# Redesigning a nanobody against a Shewanella type III secretion chaperone

The target was a type III secretion system chaperone from Shewanella.

Target sequence: MYNVKQIDMMFSELGALIDAESIIRFDDHHWKIVFVEGQVVDIIHTLDSHKLTLESAMSPRMPIKLEAFYTMLLEYNYCWRDTGGIRIAIHNDNIIQLFDLFTQDLNVNVLVDVLKRFVERLSVWRTILNEFY

Starting nanobody, numbered sequentially along the chain: QVQLVESGGGLVQAGGSLRLSCAASGSISRTLLAGWYRQAPGKQRELVATITSGGITIYADSVKGRFTISRDNAKNTVYLQMNSLKPEDTAVYYCRHIILNRGRFVAYWGQGTQVTVSS

Predicted structure:
Amino acid sequence: MYNVKQIDMMFSELGALIDAESIIRFDDHHWKIVFVEGQVVDIIHTLDSHKLTLESAMSPRMPIKLEAFYTMLLEYNYCWRDTGGIRIAIHNDNIIQLFDLFTQDLNVNVLVDVLKRFVERLSVWRTILNEFY
Amino acid sequence: QVQLVESGGGLVQAGGSLRLSCAASGSISRTLLAGWYRQAPGKQRELVATITSGGITIYADSVKGRFTISRDNAKNTVYLQMNSLKPEDTAVYYCRHIILNRGRFVAYWGQGTQVTVSS
């Protein structure tokens, strides 16, 4: 299991491995990555659950065709075998992409791979969302 | 990889009908969303109709009651039945499949098929 020091070291290595405009450390449990292409990912370390949670808001505004869009989100989340564990939630009128990464067997290369997939998935969702306005 | 094959476009008189087809082939686990978009000269691409894997449909207001989207899951094919066609429906029609396949989530677009409605 990774402690706070090991997680901090991993984030210090991360900047050389990804196209980040910035990596901001808020405290021992929360980092924010701003990618050069504009994507923003929050990463939250939950010690009790031994995981990092990746979180990103899909868009600053909600689509108009909500019933069809929400139904599609639920269908997507049901397909856990194919999503790779990247899921979508709604909180305070925001559509949020989420992923949990357990700290057992974690290293910086795993985090880089997960971040790449997370950002790619977010980009597809944003394309879909923009067409529902 | 996935390939989309569109068919059914062409020239038709106002009031006529056309049926567009878009077949997806290749390594496909699930089509989450399939739809038809169109782009007329000088205009932005717009959603015409969409259908989810569960059969929920959405139509643009301009085509409601005239167009019907459907899908054949066994053939990985989406259809657009276009009835009571108007000159305003003249555009290039693009199909799009959003495919989820073992950790990949990718939007595939067709090359487009021309629909021309003469008055």

All structures and binding outcomes described here were computed, not measured.

## Trial 1: G103F

G103F left the modelled interaction essentially unchanged. In the binder's CDR3, Gly103 had used its backbone to hydrogen-bond with the target's Asp82 and Arg121. Phenylalanine kept these bonds and laid its ring against the target loop at Asp82 and Gly84, so there was room for bulk but no evident reward. The starting design remained the incumbent.

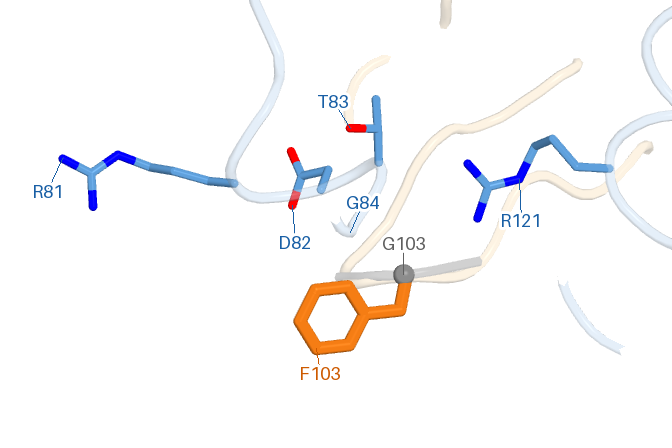
G103F near the target's Asp82, Gly84 and Arg121, with the old side chain gray, the new one orange and target residues blue. Dashes in these pictures mark polar contacts in a single prediction; the text counts only contacts that most of the models share.

## Trial 2: L32G/L33F/F105I

With L32G/L33F/F105I, the modelled interaction became much weaker. In CDR1, Leu32 had rested against the target's Met72, Glu75, Tyr76 and Trp125, and Leu33 against Met72 and Phe132. Phe105 in CDR3 had covered Tyr76, Arg121, Val124, Trp125 and Ile128. The variant could not be placed reliably, perhaps because so much of this largely hydrophobic contact was reshaped at once.

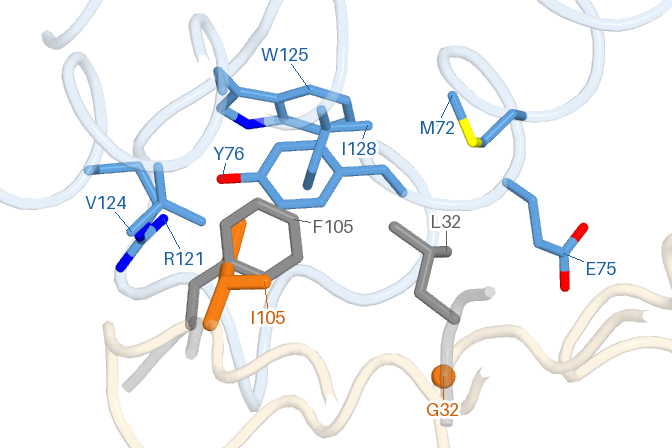
F105I and L32G, shown with the target's Met72, Tyr76, Trp125 and Ile128.

## Trial 3: A107Y

A107Y weakened the modelled interaction. Ala107 in CDR3 had made no persistent contact, whereas tyrosine reached the target's Val124, and the binder's Arg30 gained a salt bridge to Asp82. However, the binder's Leu32 lost Met72, and its Arg102 lost a backbone hydrogen bond to Asp82. The large ring may have nudged the nanobody out of its best fit.

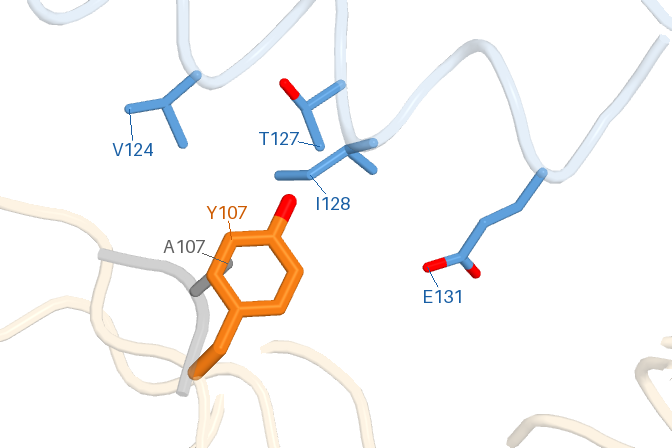
A107Y beside the target's Val124, Thr127, Ile128 and Glu131.

## Trial 4: T52I/S53A/G103F/F105L

The modelled interaction grew stronger with T52I/S53A/G103F/F105L, which became the incumbent. In CDR2, Thr52 had only grazed the target's Met72 and Glu75, while isoleucine settled against Ala68, a nonpolar partner on the same helix. Ala53 gave up the serine's hydrogen bond to Glu75, and the binder's Gly54 lost its backbone bond there too.

In CDR3, Phe103 behaved as before, and Leu105 held the target's Arg121, Val124 and Trp125 but let go of Tyr76 and Ile128. Better nonpolar fit may have outweighed these losses, though no single replacement could be credited.

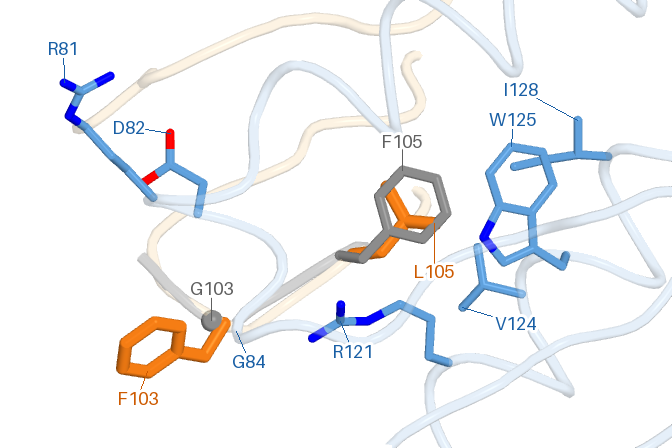
F105L and G103F, shown with the target's Asp82, Gly84, Arg121, Val124 and Trp125.

## Trial 5: L32N

L32N alone made the modelled interaction far weaker. The incumbent's Leu32 lay against the target's Tyr76 and Trp125, and with asparagine no dependable binding geometry emerged. The two side chains are similar in size, which suggested that this aromatic patch needed a hydrophobic partner. An amide is costly to bury without hydrogen bonds to satisfy it.

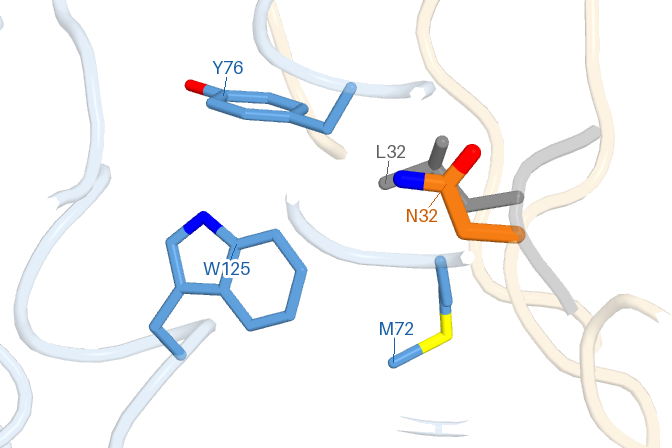
L32N next to the target's Met72, Tyr76 and Trp125.

## Trial 6: R102G/F103A/L105A

R102G/F103A/L105A sharply weakened the modelled interaction. Within CDR3, Arg102 had only brushed the target's Asp82, Phe103 had covered Asp82 and Gly84, and Leu105 had met Arg121, Val124 and Trp125. The trimmed variant had no convincing placement. Since glycine had served at 103, lost bulk at 105 or a floppier loop seemed likelier causes than removal of the ring.

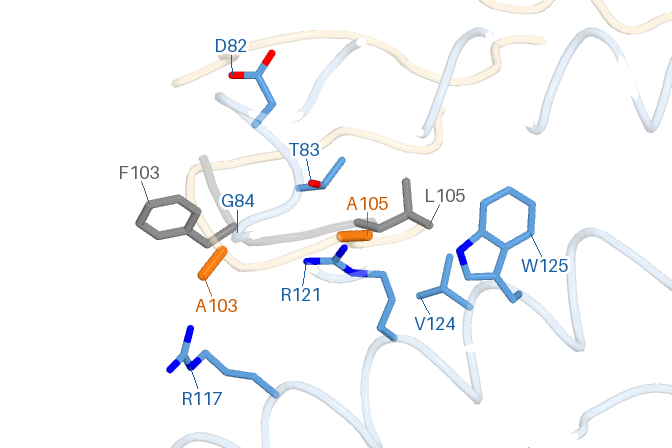
F103A and L105A, shown with the target's Asp82, Gly84, Arg121, Val124 and Trp125.

## Trial 7: L33Q/T50D/R104W/L105Y

The modelled interaction was much weaker after L33Q/T50D/R104W/L105Y, and the binding geometry became uncertain. The binder's Leu33 had touched the target's Met72 and Ile128, and Leu105 had sat by Val124 and Trp125, so both replacements brought polar groups to nonpolar surfaces. Thr50 in CDR2 had hydrogen-bonded to the target's Glu131, which aspartate would tend to repel. Tryptophan could not reproduce the salt bridge from Arg104 in CDR3 to Glu120. Any of these might have contributed.

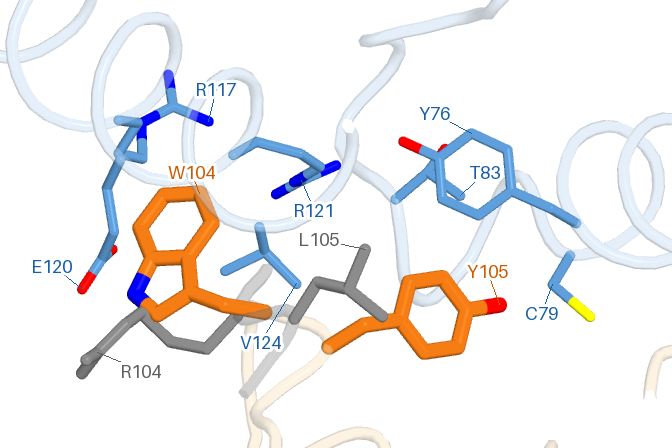
L105Y and R104W laid onto the earlier design's pose, near the target's Tyr76, Glu120, Arg121 and Val124.

## Trial 8: L32E/A53G/L100T/L105I

L32E/A53G/L100T/L105I greatly weakened the modelled interaction, and the nanobody adopted a different pose. Where Leu32 had met the target's Tyr76 and Trp125, glutamate touched Val124 and formed a salt bridge with Arg121. Gly53 lost the alanine's faint contacts with Thr71 and Glu75. In CDR3, Leu100 had lain against Tyr76, Asp82 and Thr83, but threonine merely skimmed Val124, and Ile105 moved to Ser123, Val124 and Thr127. The new charge pair apparently could not repay leaving the aromatic patch.

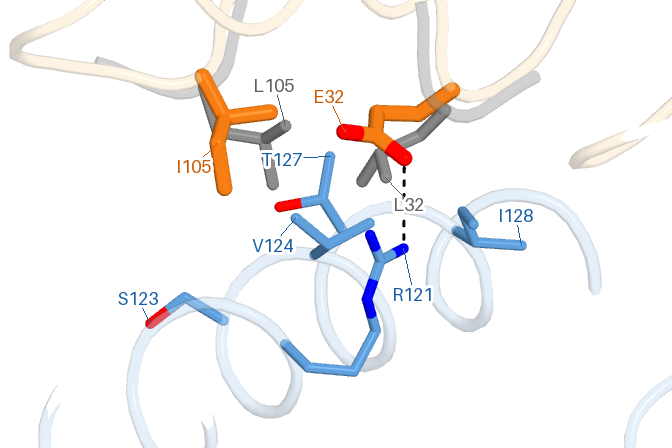
L105I and L32E by the target's Arg121, Ser123, Val124 and Thr127, with the old binder laid onto the new pose.

## Trial 9: G54S

G54S strengthened the modelled interaction and was carried forward. The incumbent's Gly54 had no lasting contact, while Ser54 restored the backbone hydrogen bond to the target's Glu75. Glycine had made that bond in the starting design, so the hydroxyl was not required for it. Serine, being less flexible, may have steadied the altered CDR2 in a suitable shape.

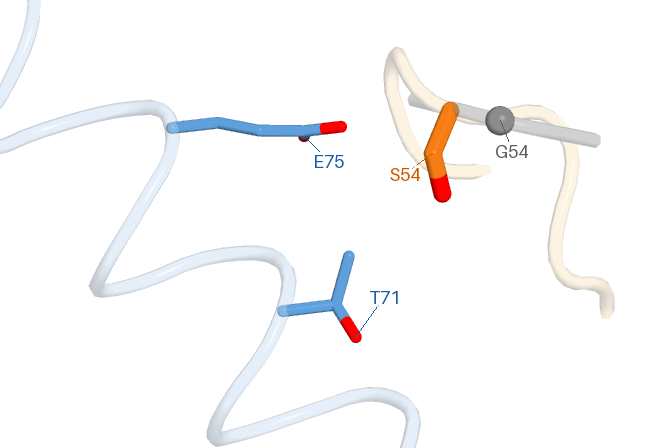
G54S beside the target's Thr71 and Glu75.

## Trial 10: R30H

R30H made no appreciable difference to the modelled interaction and was not kept. Arg30 in CDR1 had touched the target's Cys79 and formed a salt bridge with Asp82. Histidine kept only the Cys79 contact, while the binder's Arg102 regained its backbone hydrogen bond to Asp82, possibly an even exchange.

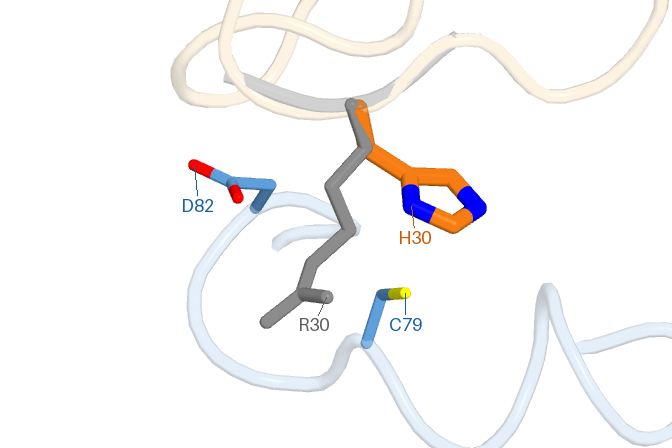
R30H next to the target's Cys79 and Asp82.

## Trial 11: S29G/R96S/L100M/R102S

A much weaker modelled interaction followed S29G/R96S/L100M/R102S. Glycine removed the hydrogen bond from Ser29 in CDR1 to the target's Asp82, and serine removed the salt bridge from Arg96 in CDR3 to Glu131. Met100 kept the leucine's contact with Tyr76 but traded Asp82 and Thr83 for Cys79. Position 102 stayed marginal. Loosening polar attachments on both sides of the hydrophobic patch was a plausible cause.

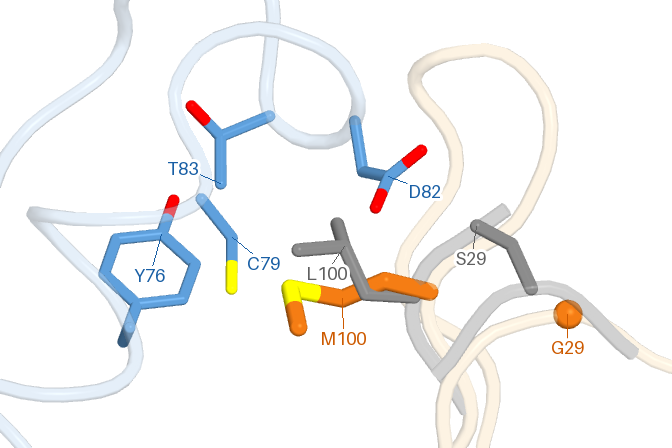
L100M and S29G, shown with the target's Tyr76, Cys79, Asp82 and Thr83.

## Trial 12: I98K

With I98K, the modelled interaction weakened markedly. Ile98 in CDR3 had rested on the target's Ile128. Lysine kept that contact and added a hydrogen bond to Thr127 and a salt bridge to Glu131, while the binder's Ile52 reached Phe132. These gains did not explain the result. Possibly, stripping water from a charge so close to Ile128 cost more than the new bonds returned.

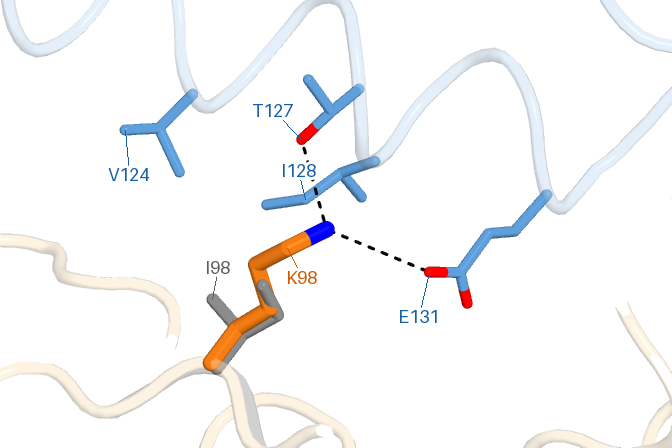
I98K among the target's Val124, Thr127, Ile128 and Glu131.

## Trial 13: L32D/L33A/R102K

L32D/L33A/R102K left the modelled interaction far weaker. Leu32 had nestled against the target's Met72, Tyr76 and Trp125, whereas aspartate hardly reached the first two. Leu33 had met Ile128 and Phe132, but alanine only grazed Met72. Lys102 was as peripheral to Asp82 as the arginine had been, pointing to lost hydrophobic contact in CDR1 as the likely cause.

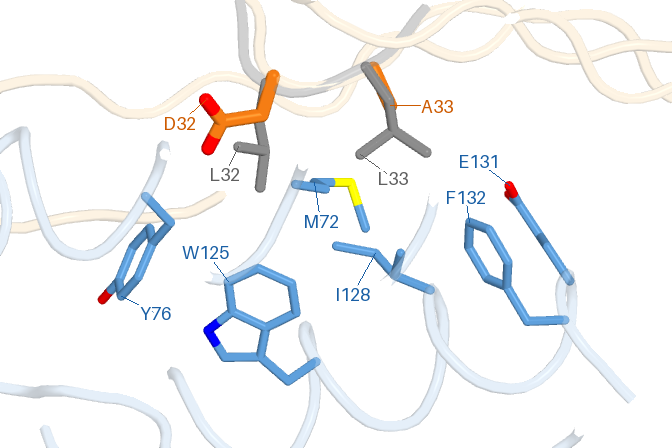
L32D and L33A, shown with the target's Met72, Tyr76, Trp125, Ile128 and Phe132.

## Trial 14: R30H/I98A/A107I

R30H/I98A/A107I gave a stronger modelled interaction and became the incumbent. His30 kept the target's Cys79 and replaced the arginine's salt bridge to Asp82 with a hydrogen bond. Ala98 still touched Ile128, and Ile107 reached Val124 and Thr127, where alanine had made no steady contact. Elsewhere, the binder's Leu33 gained Met72, Leu105 gained Ile128, and Arg102 bonded to Asp82 through its backbone, while Ser29 lost Asp82 and Leu32 lost Met72.

Because R30H alone had been neutral, the benefit probably involved the CDR3 replacements. Shrinking 98 while enlarging 107 may have improved the fit along the target helix, but their effects were not separated.

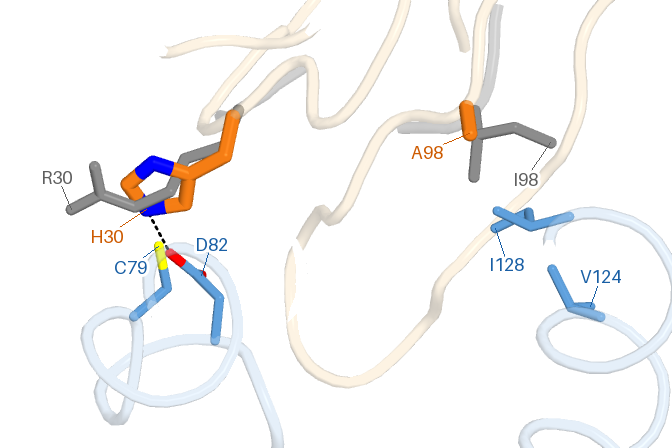
R30H and I98A, shown with the target's Cys79, Asp82, Val124 and Ile128.

## Trial 15: H30I/N101Y/L105E/I107R

The modelled interaction fell off steeply with H30I/N101Y/L105E/I107R, and no reliable complex was predicted. Isoleucine could not supply His30's hydrogen bond to the target's Asp82, and tyrosine added bulk where Asn101 in CDR3 had scarcely met that residue. Leu105 and Ile107 had together covered the target's Val124, Trp125, Thr127 and Ile128, so charges at both positions probably suited that surface poorly.

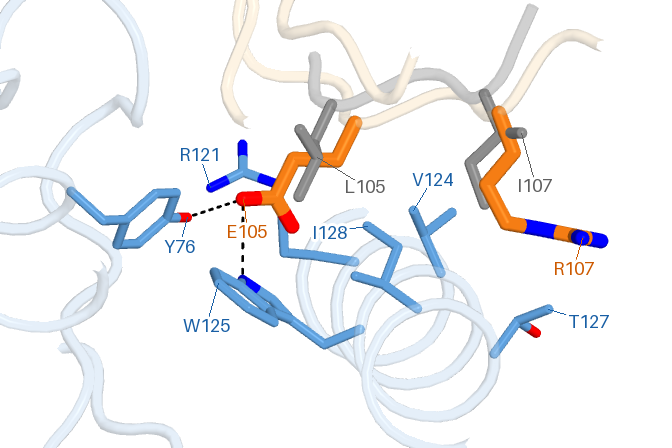
L105E and I107R near the target's Arg121, Val124, Trp125, Thr127 and Ile128.

## The final design

The best design came from trial 14 and carried R30H/T52I/S53A/G54S/I98A/G103F/F105L/A107I. Its modelled interaction was much stronger than the starting design's, and its interface was predicted with confidence.

Final sequence: QVQLVESGGGLVQAGGSLRLSCAASGSISHTLLAGWYRQAPGKQRELVATIIASGITIYADSVKGRFTISRDNAKNTVYLQMNSLKPEDTAVYYCRHAILNRFRLVIYWGQGTQVTVSS

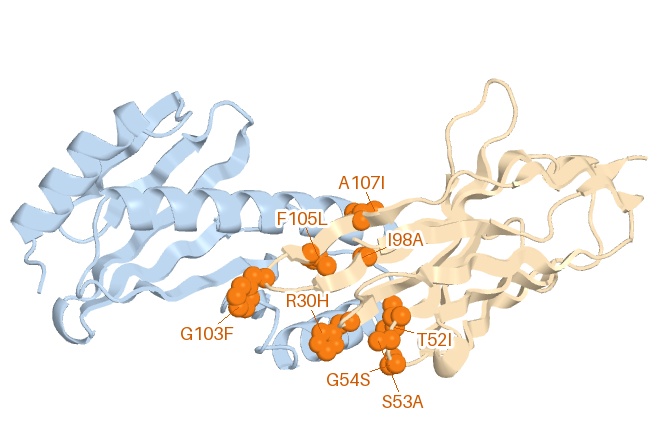
The whole final complex, with the target pale blue, the binder pale orange and side chains that differ from the start as orange spheres.

## What this target wants from a binder

The predictions favored hydrophobic cover for the target's helical face around Met72, Tyr76, Val124, Trp125 and Ile128. The clearest case was the binder's Leu32, supported by Leu33, Leu100 and Leu105. The best model also had a small nonpolar residue at 98, isoleucine at 107, and Ile52, Ile56 and Ile58 around the target's Ala68, although none of these residues was shown to help on its own.

Around that patch, the favored designs kept polar partners: the binder's Tyr37, Thr50 and Arg96 for Glu131, Arg104 for Glu120, and the backbone of Ser54 for Glu75. The target's Asp82 was held by the CDR3 backbone and by either arginine or histidine at 30, while 103 accepted glycine or phenylalanine.

The predictions argued against a polar residue at 32, lysine at 98 and tyrosine at 107, and, less directly, against alanine or a charge at 105. A new salt bridge was no guarantee of stronger predicted binding, particularly beside the hydrophobic patch.